The target was the HTH-type transcriptional regulator YceK.

Target sequence: MNIKQQNKKQVLVPMLKALADETRLDIVRTLRDTPGELSCGDIGERMSIAKSTASYHFRTLREAGLISTRKDIRTKYVSLRRDVFDEYLPGFLDSL

Starting minibinder sequence: SYEETVRRILRLVDTVERTALRFLERKGAGNSRNVRRVRRSARRIKRMLLEEAAKEEAEALAAQ

Predicted complex (target, then binder):
Amino acid sequence: MNIKQQNKKQVLVPMLKALADETRLDIVRTLRDTPGELSCGDIGERMSIAKSTASYHFRTLREAGLISTRKDIRTKYVSLRRDVFDEYLPGFLDSL
Amino acid sequence: SYEETVRRILRLVDTVERTALRFLERKGAGNSRNVRRVRRSARRIKRMLLEEAAKEEAEALAAQ
Repeated sequence: MNIKQQNKKQVLVPMLKALADETRLDIVRTLRDTPGELSCGDIGERMSIAKSTASYHFRTLREAGLISTRKDIRTKYVSLRRDVFDEYLPGFLDSL
Repeated sequence: SYEETVRRILRLVDTVERTALRFLERKGAGNSRNVRRVRRSARRIKRMLLEEAAKEEAEALAAQ
């Protein structure tokens, strides 16, 4: 079973690509500094970006494994995968 | 190839580091402490990736 070894590089490249954007870094810092979950709407409002732009950034972060989303009725909530940052990107989250 | 993979990884980490530094500057938080934290984080990530790449190369050579 060598999937874990190969997946580290395969996992990190999308993560790094997802973090090579100042808007996504802003989202990550906002999530880091906010207790609990934020709705996608809350984040878009705080950052003054269009809902479709925010959704694109959330998808990019989610596909990279850096955030989780859950849907509750009509609301999509976003949370930071702190465990993923701690494991694959040591010290990076705190440096923002 | 291994060399190309290493070069690609290093460029990507450099890109993320530069992006984080620009982000901090835009937020008015580009002081020396925060810059050092970003650079240290980037070095840790580079070390981890290079160690993993070297391990994979060594395993590949042993399997030949």

All structures and binding outcomes here were computed, reflecting how good each interface looked in prediction, and none was measured in an experiment.

The first candidate, Met48Val, came out far behind the starting design in the prediction. Met48, on the binder's second helix, had rested against the target's Tyr88 and Pro90, whereas with valine the binder could not be placed reliably. Valine may have been too short for this patch. The starting design remained the template, the best design so far and the basis for the next swap.

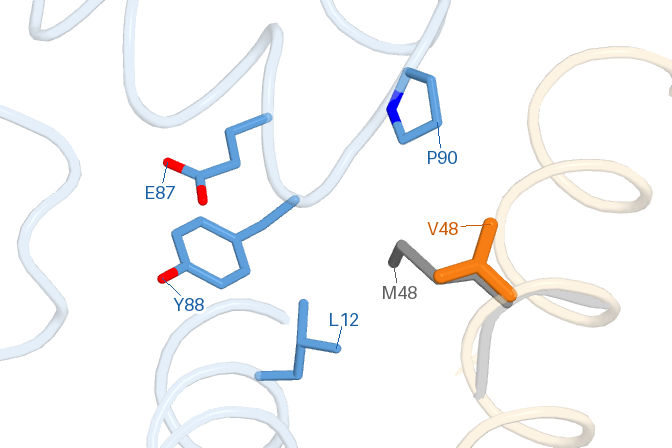
Met48Val, laid onto the earlier pose, with the old side chain gray, the new one orange and target residues Leu12, Glu87, Tyr88 and Pro90 blue. Throughout, dashed lines are the polar contacts of just the one model drawn; the discussion ignores those that don't recur across predictions.

Lys27Glu, on the first helix, was expected to give a much weaker binder. Lys27 had formed a salt bridge with the target's Asp26, despite lying near its positively charged Arg29. With glutamate, no dependable binding arrangement emerged, plausibly because an acid now faced an acid.

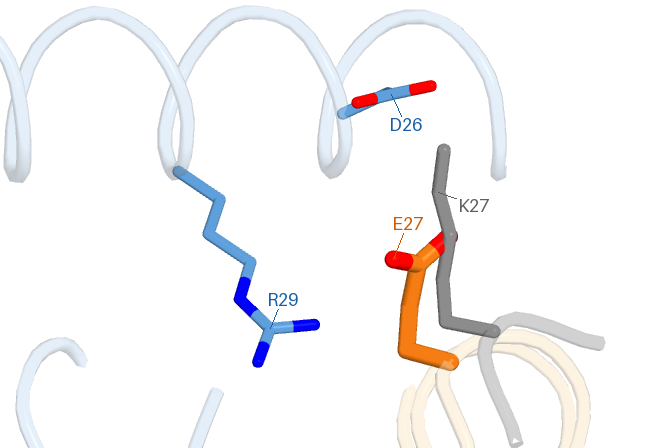
Lys27Glu beside target residues Asp26 and Arg29.

A candidate combining Thr5Glu, Ala42Met and Met48Leu came out ahead in the prediction. On the first helix, Glu5 lay against the target's Lys9, which threonine had only grazed. On the second, Met42 reached the target's Phe92, where alanine had made no lasting contact, while Leu48 kept the target's Pro90 but lost Tyr88. Covering an aromatic ring and bringing an acid near a lysine could both have helped, but no swap was tested alone. All three entered the template.

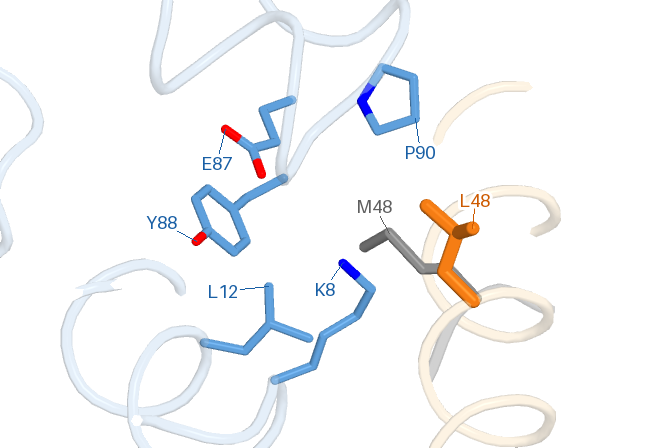
Met48Leu among target residues Leu12, Tyr88 and Pro90.

Phe23Tyr left predicted binding about the same. Either ring, projecting from the first helix, nestled among the target's Glu22, Leu25, Asp26 and Arg29, and tyrosine added a hydrogen bond to Asp26. Such a bond often replaces bonds to water, which may explain the lack of gain.

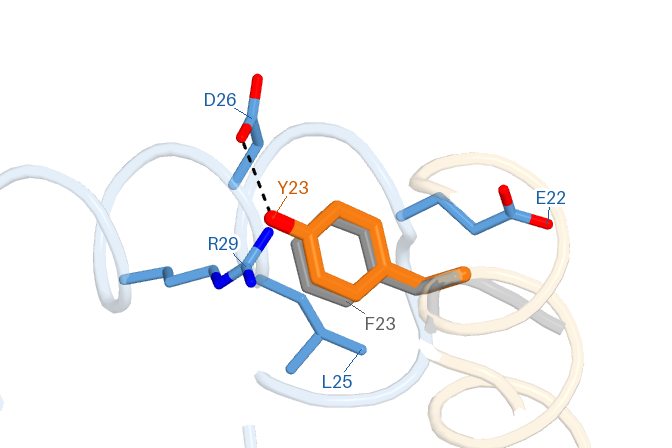
Phe23Tyr with target residues Glu22, Leu25, Asp26 and Arg29.

With Glu52Arg, the prediction was roughly level with the template. Glu52, on the second helix, had touched the target's Asn7 and Lys8. Arginine stayed against Lys8 despite their like charges, and binder residues Glu5 and Ala20 lost contact with the target's Lys9 and Phe92, respectively. The contacts did not explain why this cost so little.

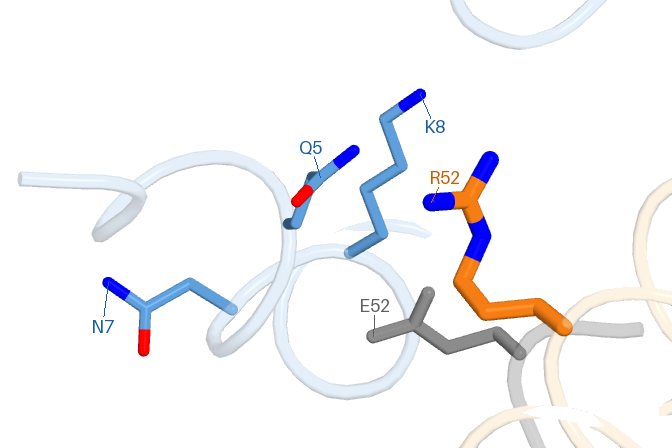
Glu52Arg near target residues Gln5, Asn7 and Lys8.

Val16Met made no clear difference to expected binding. From the middle of the first helix, valine had met the target's Leu16, Leu19, Ala20 and Phe92. Methionine retained all but Ala20, suggesting that this hydrophobic surface could accommodate a longer, flexible chain without rewarding it.

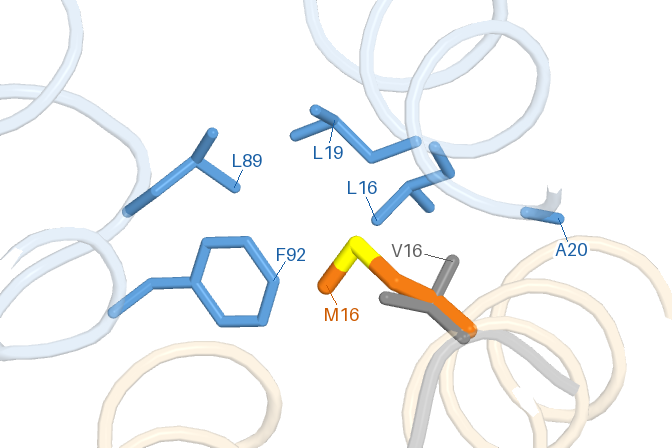
Val16Met facing target residues Leu16, Leu19, Ala20 and Phe92.

Together, Ala29Leu, Leu48Ile and Glu52Gln came out about even in the prediction. Leu29, in the binder's loop, newly brushed the target's Arg29, and Ile48 sat on its Pro90 as leucine had. Gln52 traded the target's Asn7 and Lys8 for a hydrogen bond to the backbone of its Gln5, while binder Glu5 lost target Lys9. Isoleucine branches near the backbone as valine does, so branching alone seemed an unlikely explanation for Met48Val.

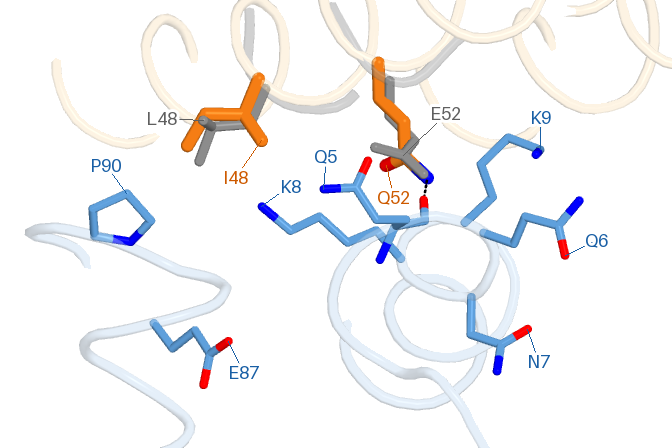
Glu52Gln and Leu48Ile with target residues including Gln5, Asn7, Lys8 and Pro90.

The Lys27Gln candidate was expected to bind about as well as the template. Glutamine gave up the salt bridge to the target's Asp26 but hydrogen-bonded to its Arg29. Set beside Lys27Glu, this suggested that a positive charge was dispensable here, while a negative one was poorly tolerated.

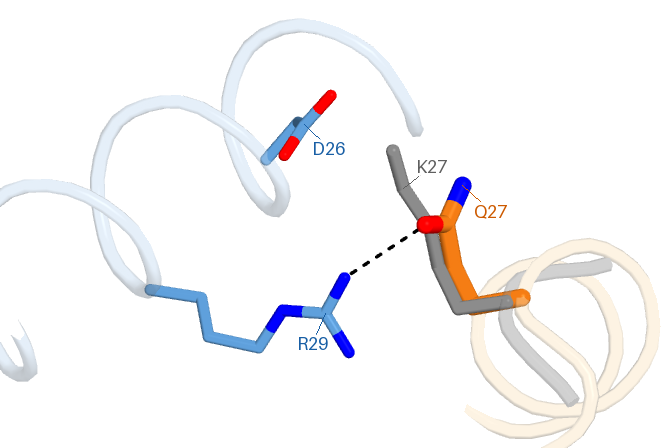
Lys27Gln alongside target residues Asp26 and Arg29.

Ile45Ala, on the second helix, was expected to make a stronger binder. Isoleucine had pressed against the target's Leu89, whereas alanine only skimmed its Leu12, Leu16 and Leu89. Elsewhere, binder residues Phe23, Asn34 and Met42 gained contacts with the target's Leu96, Ser95 and Leu16, respectively. The binder's Tyr2, Glu5 and Ile9 stopped packing against target Lys9, although Glu5 held a salt bridge to it. Removing bulk perhaps let the helices settle better onto the hydrophobic surface. This candidate became the template.

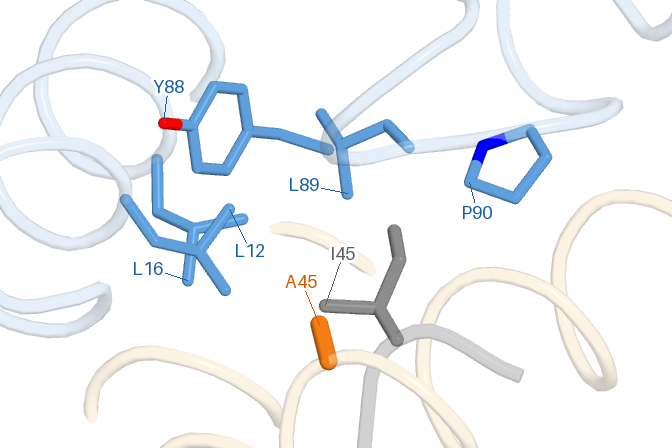
Ile45Ala among target residues Leu12, Leu16 and Leu89.

The combination of Glu5Arg, Arg37Tyr and Glu56Asp fell far behind in the prediction. Both glutamates had formed salt bridges with the target's Lys9, and neither replacement found a steady partner. The binder adopted a different pose, with Tyr37 against the target's Gln5, whereas Arg37 had touched its Ser95. Losing the charge pairing around Lys9 may have contributed, but the swaps' effects could not be separated.

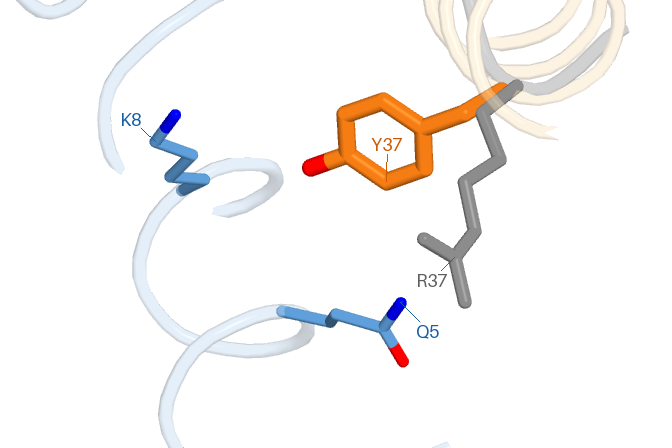
Arg37Tyr near target residues Gln5 and Lys8, with the old binder laid onto the new pose.

Arg22Tyr came out neither ahead nor behind in the prediction. On the first helix, a salt bridge to the target's Glu22 gave way to simple packing, and binder Ser41 gained a hydrogen bond to the backbone of target Phe92. The template's Arg26 also paired with that glutamate, which may have made Arg22 expendable.

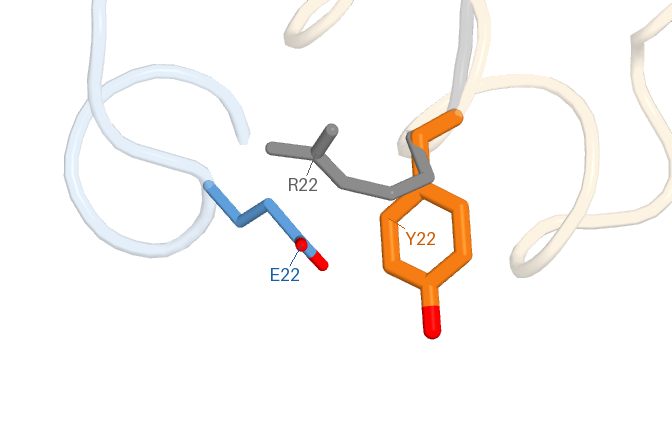
Arg22Tyr beside target residue Glu22.

A weaker binder was expected from Val16Phe. The ring kept valine's contacts with the target's Leu16, Leu19 and Ala20 and added Phe92. Although some contacts formed elsewhere, binder residues Thr19, Ser41 and Met42 lost the target's Glu22, Phe92 and Leu16, respectively. Unlike flexible methionine, the rigid ring probably made room for itself at its neighbors' expense.

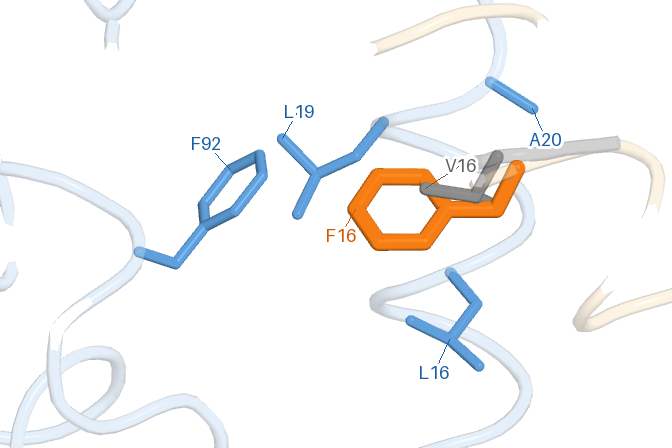
Val16Phe facing target residues Leu16, Leu19, Ala20 and Phe92.

The candidate carrying Glu5Thr, Arg44Tyr and Glu52Gln came out well behind in the prediction, by a large margin. In the template, Glu5 had paired with the target's Lys9, Arg44 had hydrogen-bonded to its Tyr88 backbone and leaned on Pro90, and Glu52 had engaged its Asn7 and Lys9. The binder now sat differently, with Thr5 and Tyr44 lacking stable contacts and Gln52 just reaching target Lys17. Thr5 and Gln52 had been tolerated before, which cast suspicion on Arg44Tyr without isolating it.

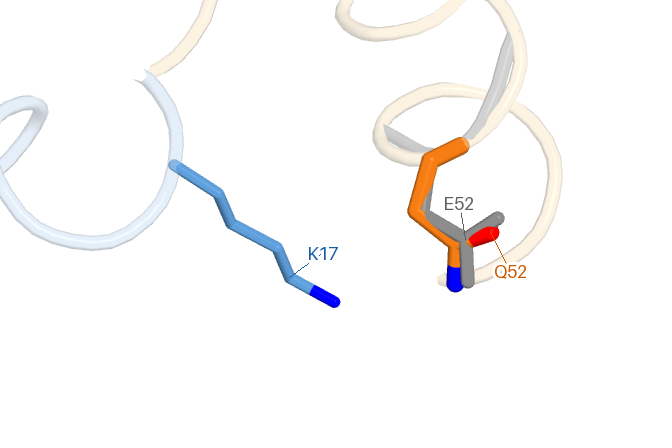
Glu52Gln near target residue Lys17, with the old binder laid onto the new pose.

Predicted binding was essentially unchanged by Glu56Asn. Late in the second helix, glutamate had offered a hydrogen bond to the target's Asn7 and a salt bridge to its Lys9, and asparagine kept neither. These links apparently mattered little, perhaps because binder Glu5 could also pair with that lysine.

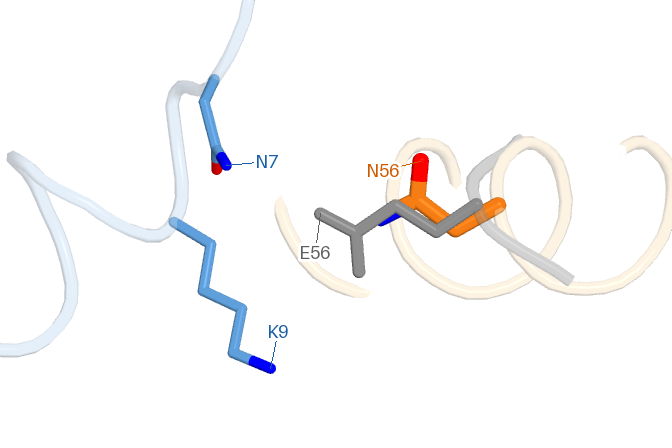
Glu56Asn with target residues Asn7 and Lys9.

Glu52Ile roughly tied with the template in the prediction. Isoleucine lost the hydrogen bond to the target's Asn7 and lay against its Met1, Gln5 and Lys9. Binder residues Glu56 and Glu59 also picked up Met1, while binder Leu12 lost target Val13. The target's N-terminal stretch seemed able to adapt to quite different side chains.

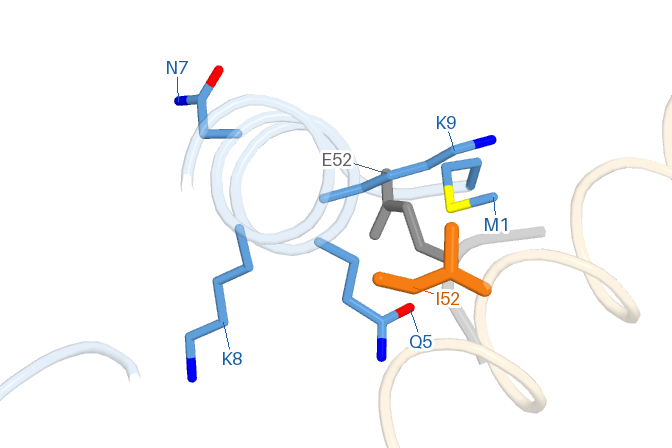
Glu52Ile among target residues Met1, Gln5, Asn7 and Lys9.

Leu24Arg, Arg26Glu and Val38Leu together were expected to yield a far weaker binder. Leu24 had covered the target's Leu96, Arg26 had paired with its Glu22, and Val38 had lightly touched its Ser95. The candidate had no trustworthy placement. A charge at a hydrophobic contact and repulsion between acids were both plausible causes, though neither was tested alone.

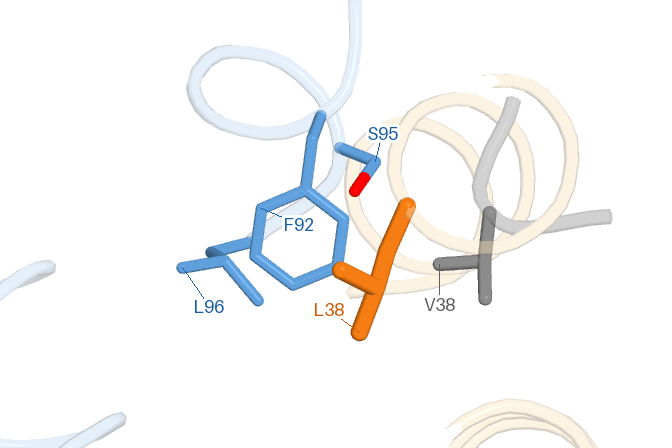
Val38Leu, laid onto the earlier pose, near target residues Phe92, Ser95 and Leu96.

With Arg22Lys, expected binding stayed about where it was. Lysine preserved the salt bridge to the target's Glu22 and also lay against that residue, as might be anticipated when one long, positive side chain replaces another. The template was retained.

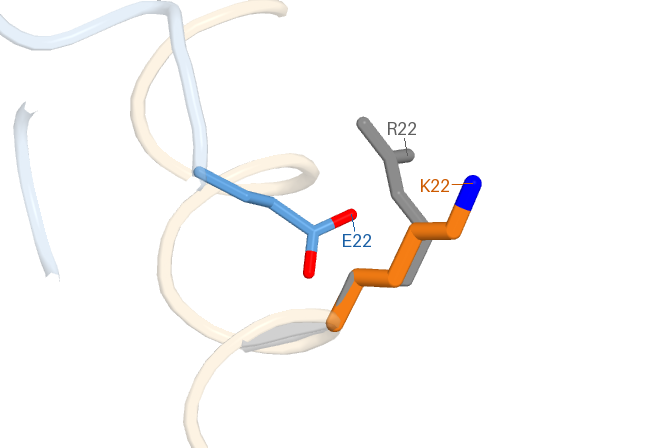
Arg22Lys beside target residue Glu22.

The best design overall was the Ile45Ala candidate, which also carried Thr5Glu, Ala42Met and Met48Leu. It came out far ahead of the start in the prediction, with a confidently modelled interface.

Final sequence: SYEEEVRRILRLVDTVERTALRFLERKGAGNSRNVRRVRRSMRRAKRLLLEEAAKEEAEALAAQ

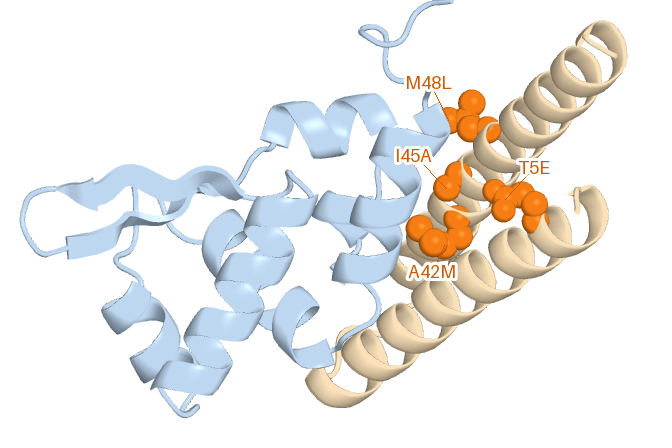
The whole final complex, with the target pale blue, the binder pale orange and side chains that differ from the start as orange spheres.

Against YceK, the predictions favored a closely fitted hydrophobic center. Binder residues Leu12, Val16, Ala20, Met42 and Leu49 covered the target's surface from Leu12 to Ala20 together with Phe92, while the binder's Phe23 and Leu24 reached target Leu96. Bigger was not reliably better: binder position 45 favored alanine over isoleucine, and position 16 accepted valine or methionine but fared worse with phenylalanine. Position 23 took either aromatic ring tried, and position 48 appeared to need a hydrophobic chain larger than valine.

Around that center, the favored design matched charges, with binder Arg22, Arg26 and Lys27 facing the target's Glu22 and Asp26, and binder Glu5 and Glu56 facing its Lys9. Binder positions 22, 27, 52 and 56 each tolerated an uncharged replacement. The predictions argued against an acid at position 27 and, less certainly because those swaps came in groups, against reversing the charge at 5 or 26, putting a charge at 24, or replacing Arg37 or Arg44 with tyrosine.